# Designing a minibinder for an anti-sigma factor antagonist

How can a small protein cover an oily surface while also satisfying the polar groups around it? This site, on an anti-sigma factor antagonist from a Syntrophomonadaceae bacterium, mixes leucine, isoleucine and valine with serines and positively charged side chains.

Target: MILEFNSAREILLVRIKGEMDMATAGQIRQSIDNRLQQEKIRYLLLDLSGVTFIDSSGIGVILGRYRNLNRTGGKAAIIKPQVVVKRVLETAGLQKLIPICDNEGECLRLLTGANH

Starting binder, 69 residues: MARSVREAVRAFYDALRELARRRGSEDAEEAVDVLQEVAERELDEIESEGKQGESLAQRIRDLIKIFFN

The predicted pose of the binder on its target:
Amino acid sequence: MILEFNSAREILLVRIKGEMDMATAGQIRQSIDNRLQQEKIRYLLLDLSGVTFIDSSGIGVILGRYRNLNRTGGKAAIIKPQVVVKRVLETAGLQKLIPICDNEGECLRLLTGANH
Amino acid sequence: MARSVREAVRAFYDALRELARRRGSEDAEEAVDVLQEVAERELDEIESEGKQGESLAQRIRDLIKIFFN
């Protein structure tokens, strides 16, 4: 399980590689939360292109960060989940709460409303 | 009755929460909390707008697969 962080202009991009399950969820959650505490982040982008498996614990990490951001006017989005992972996310209904996009630009446009 | 449907939905999410708790996953418990909020909001929309709850019923059936494995 590997995490890569990039941030600019209140946007935090997190690239996750590996599995998001009970064994890894706590470390993923803590790493993201530490970064969110260090910077003023309004938009959290989760790049799941490297995620091969997700269960209810992984869904919880995503939904928990979504909920926390929403309380302060921020938003989250999911980028490029693999087909199997996307199916799990949609089965749980996450697309009703969190945009799922093909790339960063698409998600940023959806979150910021910067379409003119 | 609409009230008995809401009670059934709450009982379902209470069971999922207990399953997540027994497995020791705080993150899975948080998933249940958020998903229950969504389901109850959808129930409010069904009751106020007269919409059918087919997508909610399907999601409930599918969540069993996610949380029981």

All structures and effects here are computed: a prediction, not an assay, decides each outcome. Each design edits the running best, initially the starting binder. Residues belong to the binder unless marked as the target's.

Design 1. Q: Are E to Q at position 37, D to Q at 62 and I to Y at 66 bad news for binding?

A: Yes, predicted binding suffers badly. The edits remove E37's salt bridge to target R67, alter a contact with target T91 and enlarge I66, which nestles against target S56, I59, V88, T91 and A92. Tyrosine may crowd that patch, but no reliable pose emerges to check this.

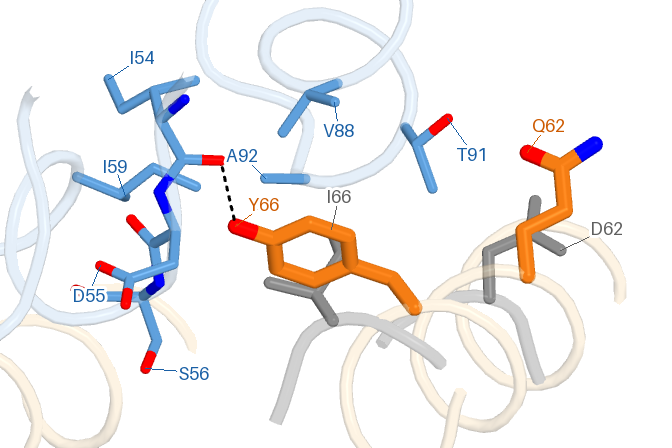
I to Y at 66 and D to Q at 62 near target I59, V88 and T91, with old side chains gray, new ones orange and target residues blue. Dashes in these pictures mark polar contacts in a single prediction; only those that persist from model to model count as bonds in the text.

Design 2. Q: Should E to Y at position 30, E to I at 37 and I to E at 66 go into affinity maturation?

A: No; they seem to undermine predicted binding severely. Helix 2 gives up the acids that pair with target R65 and R67, while helix 3 puts a charge at a largely nonpolar contact. Burying that charge could be costly, though the model finds no dependable pose.

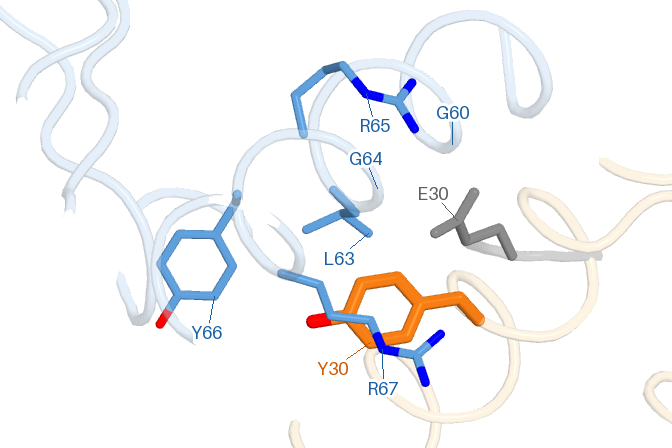
E to Y at 30 near target G64, R65 and R67.

Design 3. Q: What do D to E at position 27, E to T at 42 and I to V at 60 do to binding?

A: They greatly impair predicted binding. T42 loses the salt bridge to target K96. E27 keeps aspartate's contacts, including the bridge to target R29, and position 60 stays off the interface. The contacts do not clearly account for so large a drop.

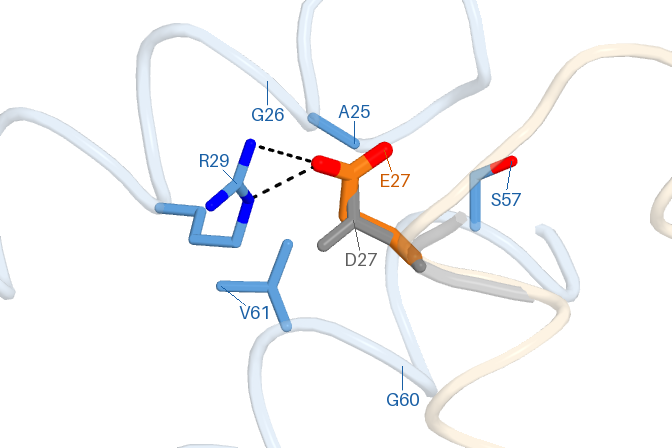
D to E at 27 near target R29, S57 and V61.

Design 4. Q: After F to T at position 12, E to Y at 30 and V to I at 34, does the binder attach better?

A: Yes, it is predicted to attach better, and becomes the running best. Y30 gives up the salt bridge to target R65 but lies against target L63 and G64. I34 keeps valine's partners, target L63 and R67, while L35 now reaches target A92 and L94. T12 makes no lasting contact. Fuller nonpolar packing may explain the gain.

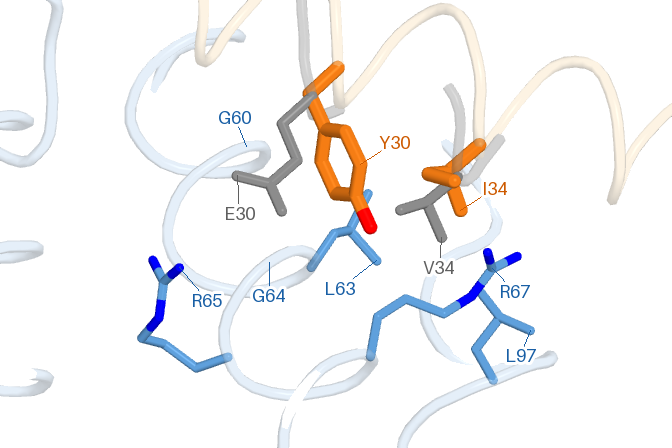
E to Y at 30 and V to I at 34 near target L63, G64 and R67.

Design 5. Q: Do D to N at position 27, Y to L at 30 and N to Y at 69 spell trouble for binding?

A: Yes, predicted binding suffers. Neutral N27 cannot keep the salt bridge to target R29, L30 only grazes the surface, and Y69 loses asparagine's contact with target F53. Any of these losses could contribute.

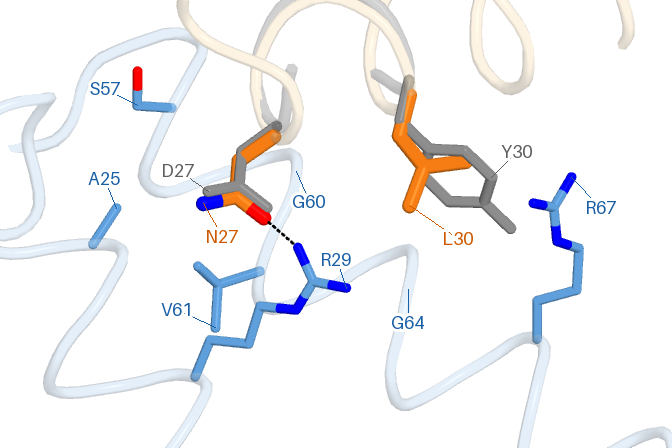
D to N at 27 and Y to L at 30 near target R29, G60 and G64.

Design 6. Q: Do D to N at position 27, E to D at 42 and R to H at 59 belong in the next round?

A: No; predicted binding falls steeply. N27 offers target R29 a hydrogen bond in place of a salt bridge, and D42 still pairs with target K96. The shorter H59 loses arginine's hydrogen bond to the backbone of target T91. Charge at 27 and reach at 59 may both matter.

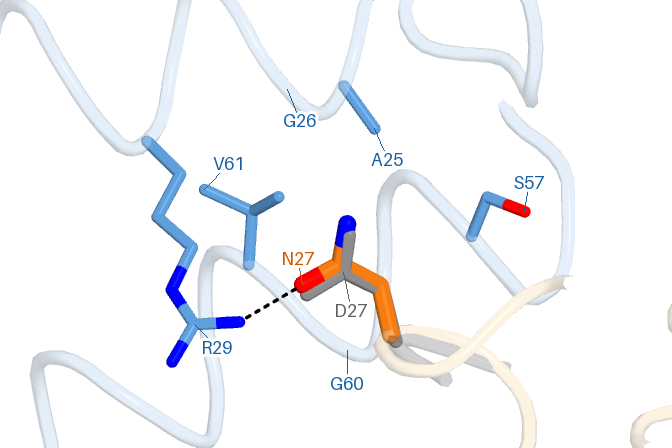
D to N at 27 near target R29 and S57.

Design 7. Q: How do Y to D at position 30, V to S at 38 and N to Q at 69 affect binding?

A: They enhance predicted binding, giving a new running best. D30 exchanges packing on target L63 and G64 for a salt bridge to target R67, which E37 lets go. S38 still touches target L97 but leaves target K96, and Q69 stays against target F53. The new charge pairing may be better placed, though no edit is tested alone.

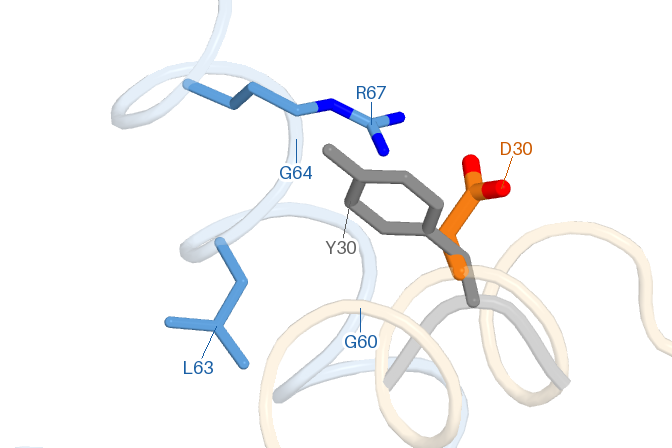
Y to D at 30 near target L63, G64 and R67.

Design 8. Q: With V to E at position 5, R to K at 23 and A to V at 57, does the binder hold on better?

A: No, predicted binding is about as before, and the running best stands. R23 only brushes target M22, whereas K23 rests on it, forms a salt bridge with target D55 and hydrogen-bonds to target S56. Positions 5 and 57 stay clear of the target. Extra contacts need not bring a net gain.

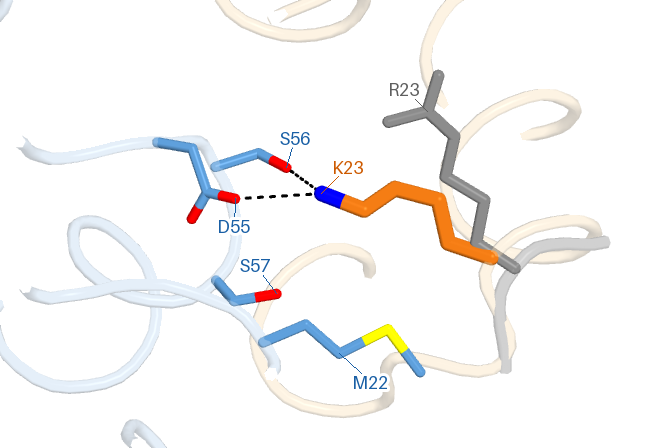
R to K at 23 near target M22, D55 and S56.

Design 9. Q: Are L to M at position 16, S to N at 25 and I to L at 64 bad news for binding?

A: No, good news: predicted binding rises, and this becomes the running best. In the loop, N25 keeps serine's hydrogen bond to target S57 and adds packing against target M22. M16 and L64 make no steady target contact, but might adjust how the helices sit: L63 now meets target T91, and F67 meets target D55.

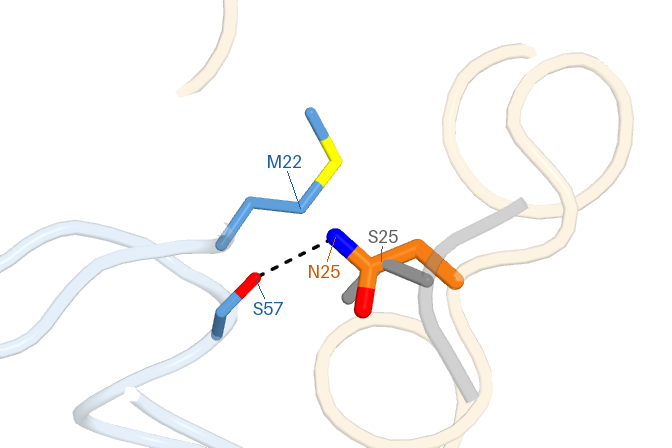
S to N at 25 near target M22 and S57.

Design 10. Q: Should A to S at position 2, A to G at 28 and E to T at 42 be carried forward?

A: No; they seem to undermine predicted binding. Without alanine's methyl group, G28 hardly reaches target S56, and glycine may also loosen helix 2. T42 still lies against target K96, while position 2 remains away from the interface.

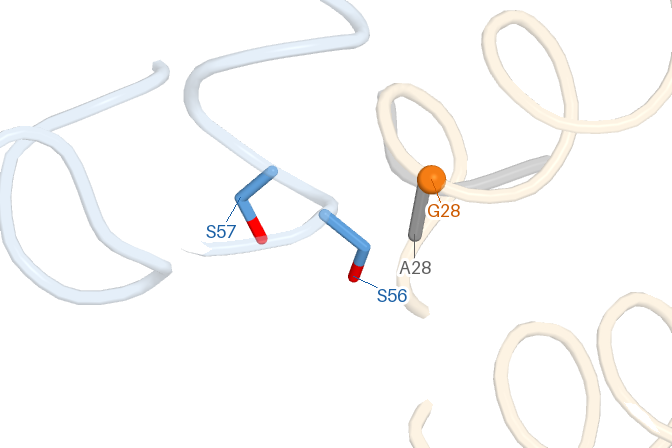
A to G at 28 near target S56 and S57.

Design 11. Q: What happens to binding with S to F at position 38, R to S at 59 and D to R at 62?

A: Predicted binding is heavily impaired. F38 is much larger than serine yet touches only the same partner, target L97. S59 loses both packing and the backbone hydrogen bond at target T91, and R62 loses aspartate's faint contact there. Weaker anchoring of helix 3 is a plausible cause.

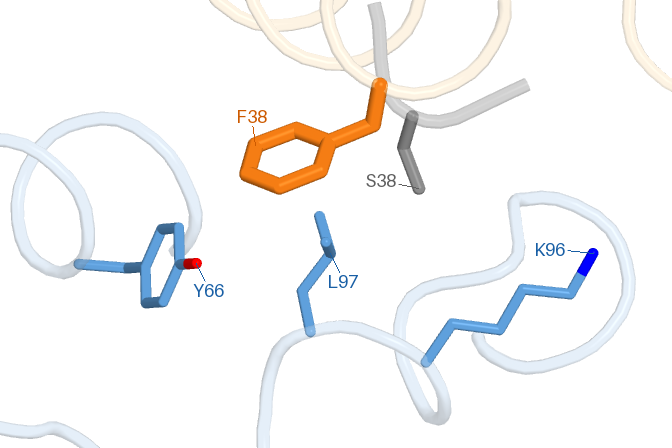
S to F at 38 near target K96 and L97.

Design 12. Q: After R to K at position 23, A to D at 39 and E to T at 42, is attachment stronger?

A: No, it is predicted to be much the same, so the edits are left behind. K23 gains contact with target M22, D39 gains a salt bridge to target K96, and T42 hydrogen-bonds to that lysine where glutamate packed against it. With an acid nearby, E42 appears replaceable.

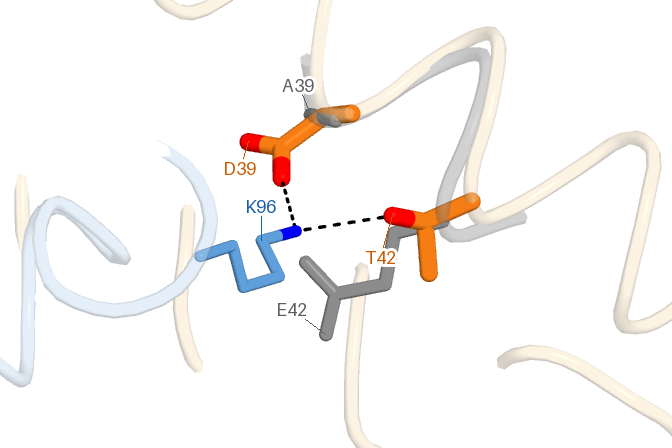
E to T at 42 and A to D at 39 near target K96.

Design 13. Q: Will R to K at position 23, I to V at 60 and D to A at 62 hurt binding?

A: No, the prediction is neutral news, and the running best is unchanged. K23 just skims target M22, V60 stays off the interface, and A62 touches target T91 as lightly as aspartate does. This tolerance of V60 shifts suspicion for design 3 toward its other edits.

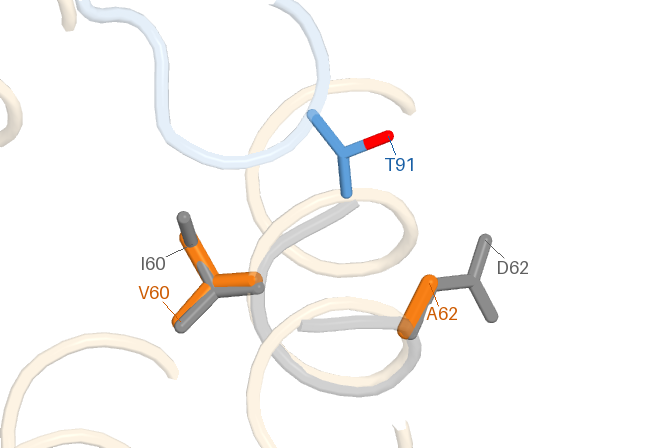
D to A at 62 and I to V at 60, with target T91.

Design 14. Q: Should A to Y at position 31, E to Y at 42 and R to T at 59 go into affinity maturation?

A: No; predicted binding drops sharply, with no trustworthy pose. A31 sits against target I59, where a ring may not fit. The other edits remove the acid beside target K96 and the arginine that reaches target T91, so blame cannot be assigned.

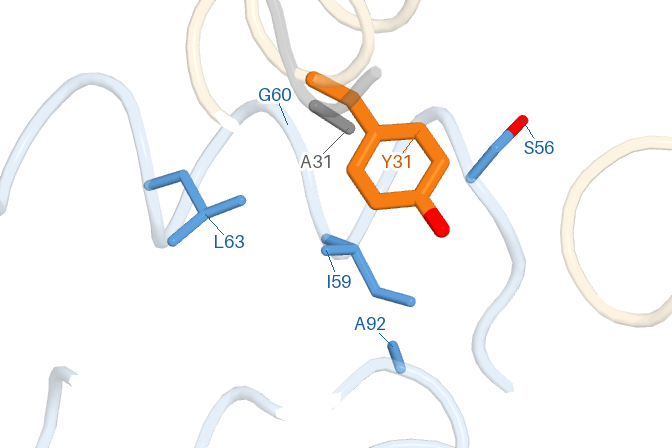
A to Y at 31 near target I59, G60 and L63.

Design 15. Q: What do A to I at position 28, A to I at 31 and I to L at 66 do to binding?

A: They impair predicted binding severely. I28 still touches target S56, but I31 shifts from target I59 to target G60 and L63, and L66 keeps target V88 while losing target T91. N25 and D27 lose target S57, and I34 loses target L63. The added bulk may prop helix 2 away from the surface.

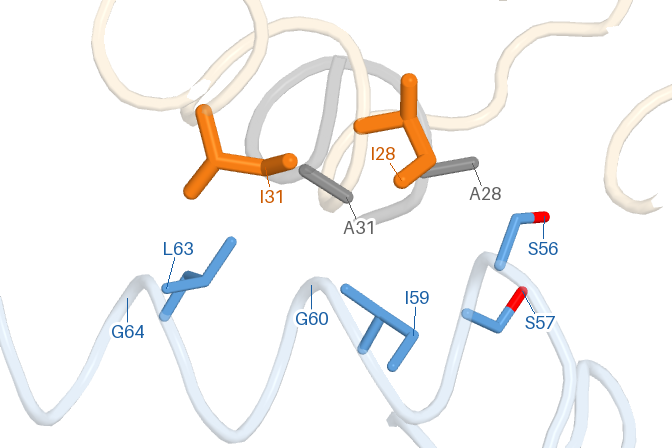
A to I at 31 and at 28 near target S56, I59 and G60.

Design 16. Q: With A to V at position 28, S to T at 38 and R to I at 59, does the binder attach better?

A: No, it is predicted to attach far less well. The edits add branching beside target S56 and L97, and isoleucine's side chain cannot supply arginine's hydrogen bond to target T91. These are possible causes only, since the pose is uncertain.

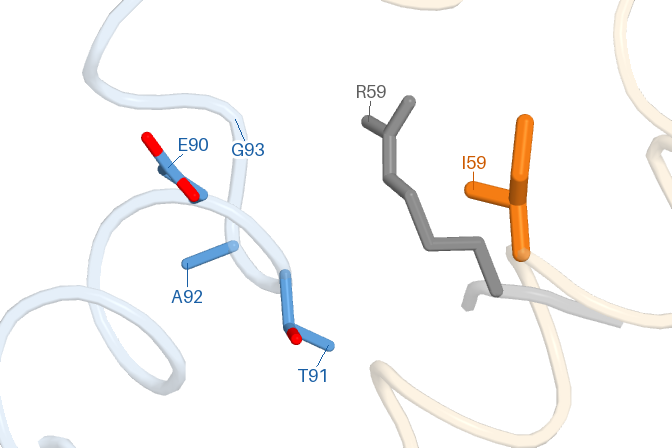
R to I at 59 near target E90, T91 and A92.

Design 17. Q: Are I to V at position 34, L to V at 35 and I to R at 66 bad news for binding?

A: Yes, predicted binding suffers greatly, and no convincing pose is found. Both valines shorten side chains that cover target L63, while R66 puts a charge where isoleucine meets target V88 and T91. Since the starting binder accommodates V34, the edits at 35 and 66 are likelier causes.

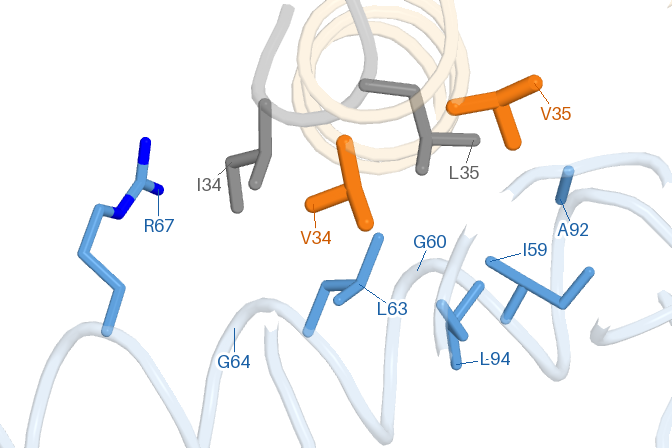
I to V at 34 and L to V at 35, laid onto the earlier design's pose near target L63, R67 and A92.

The overall best is design 9, which also carries the edits of design 7, plus T12 and I34 from design 4. Its predicted binding is far better than the starting binder's, and its interface is modelled with confidence.

Final binder: MARSVREAVRATYDAMRELARRRGNEDAEDAVDILQESAERELDEIESEGKQGESLAQRIRDLLKIFFQ

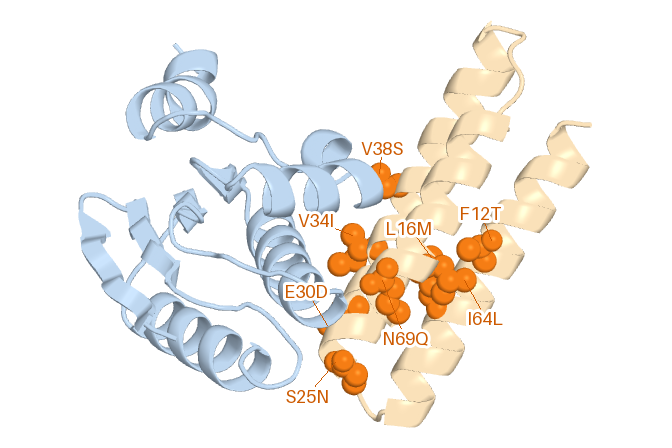
The final complex, with the target pale blue, the binder pale orange and side chains that differ from the start as orange spheres.

What does this target want? Because the edits come in groups, the preferences at single positions are inferences. The predictions favor a nonpolar centre: I34 and L35 over target L63, with L63, I66 and F67 of the binder's helix 3 covering target I59, V88, T91 and A92. They favor alanine at 28 and 31, where helix 2 approaches target S56 and I59.

Around that centre, they favor aspartates at 27 and 30 for target R29 and R67, asparagine at 25 for target M22 and S57, and arginine at 59 for the backbone of target T91. Serine at 38 suffices beside target L97, and positions 23, 42 and 62 allow some variation.

The predictions argue against bulk at 28 or 31, glycine at 28, a charge or ring at 66, and replacing D27 or R59. Even leucine at 66 appears only in a design with much weaker predicted binding, so isoleucine is the safer choice.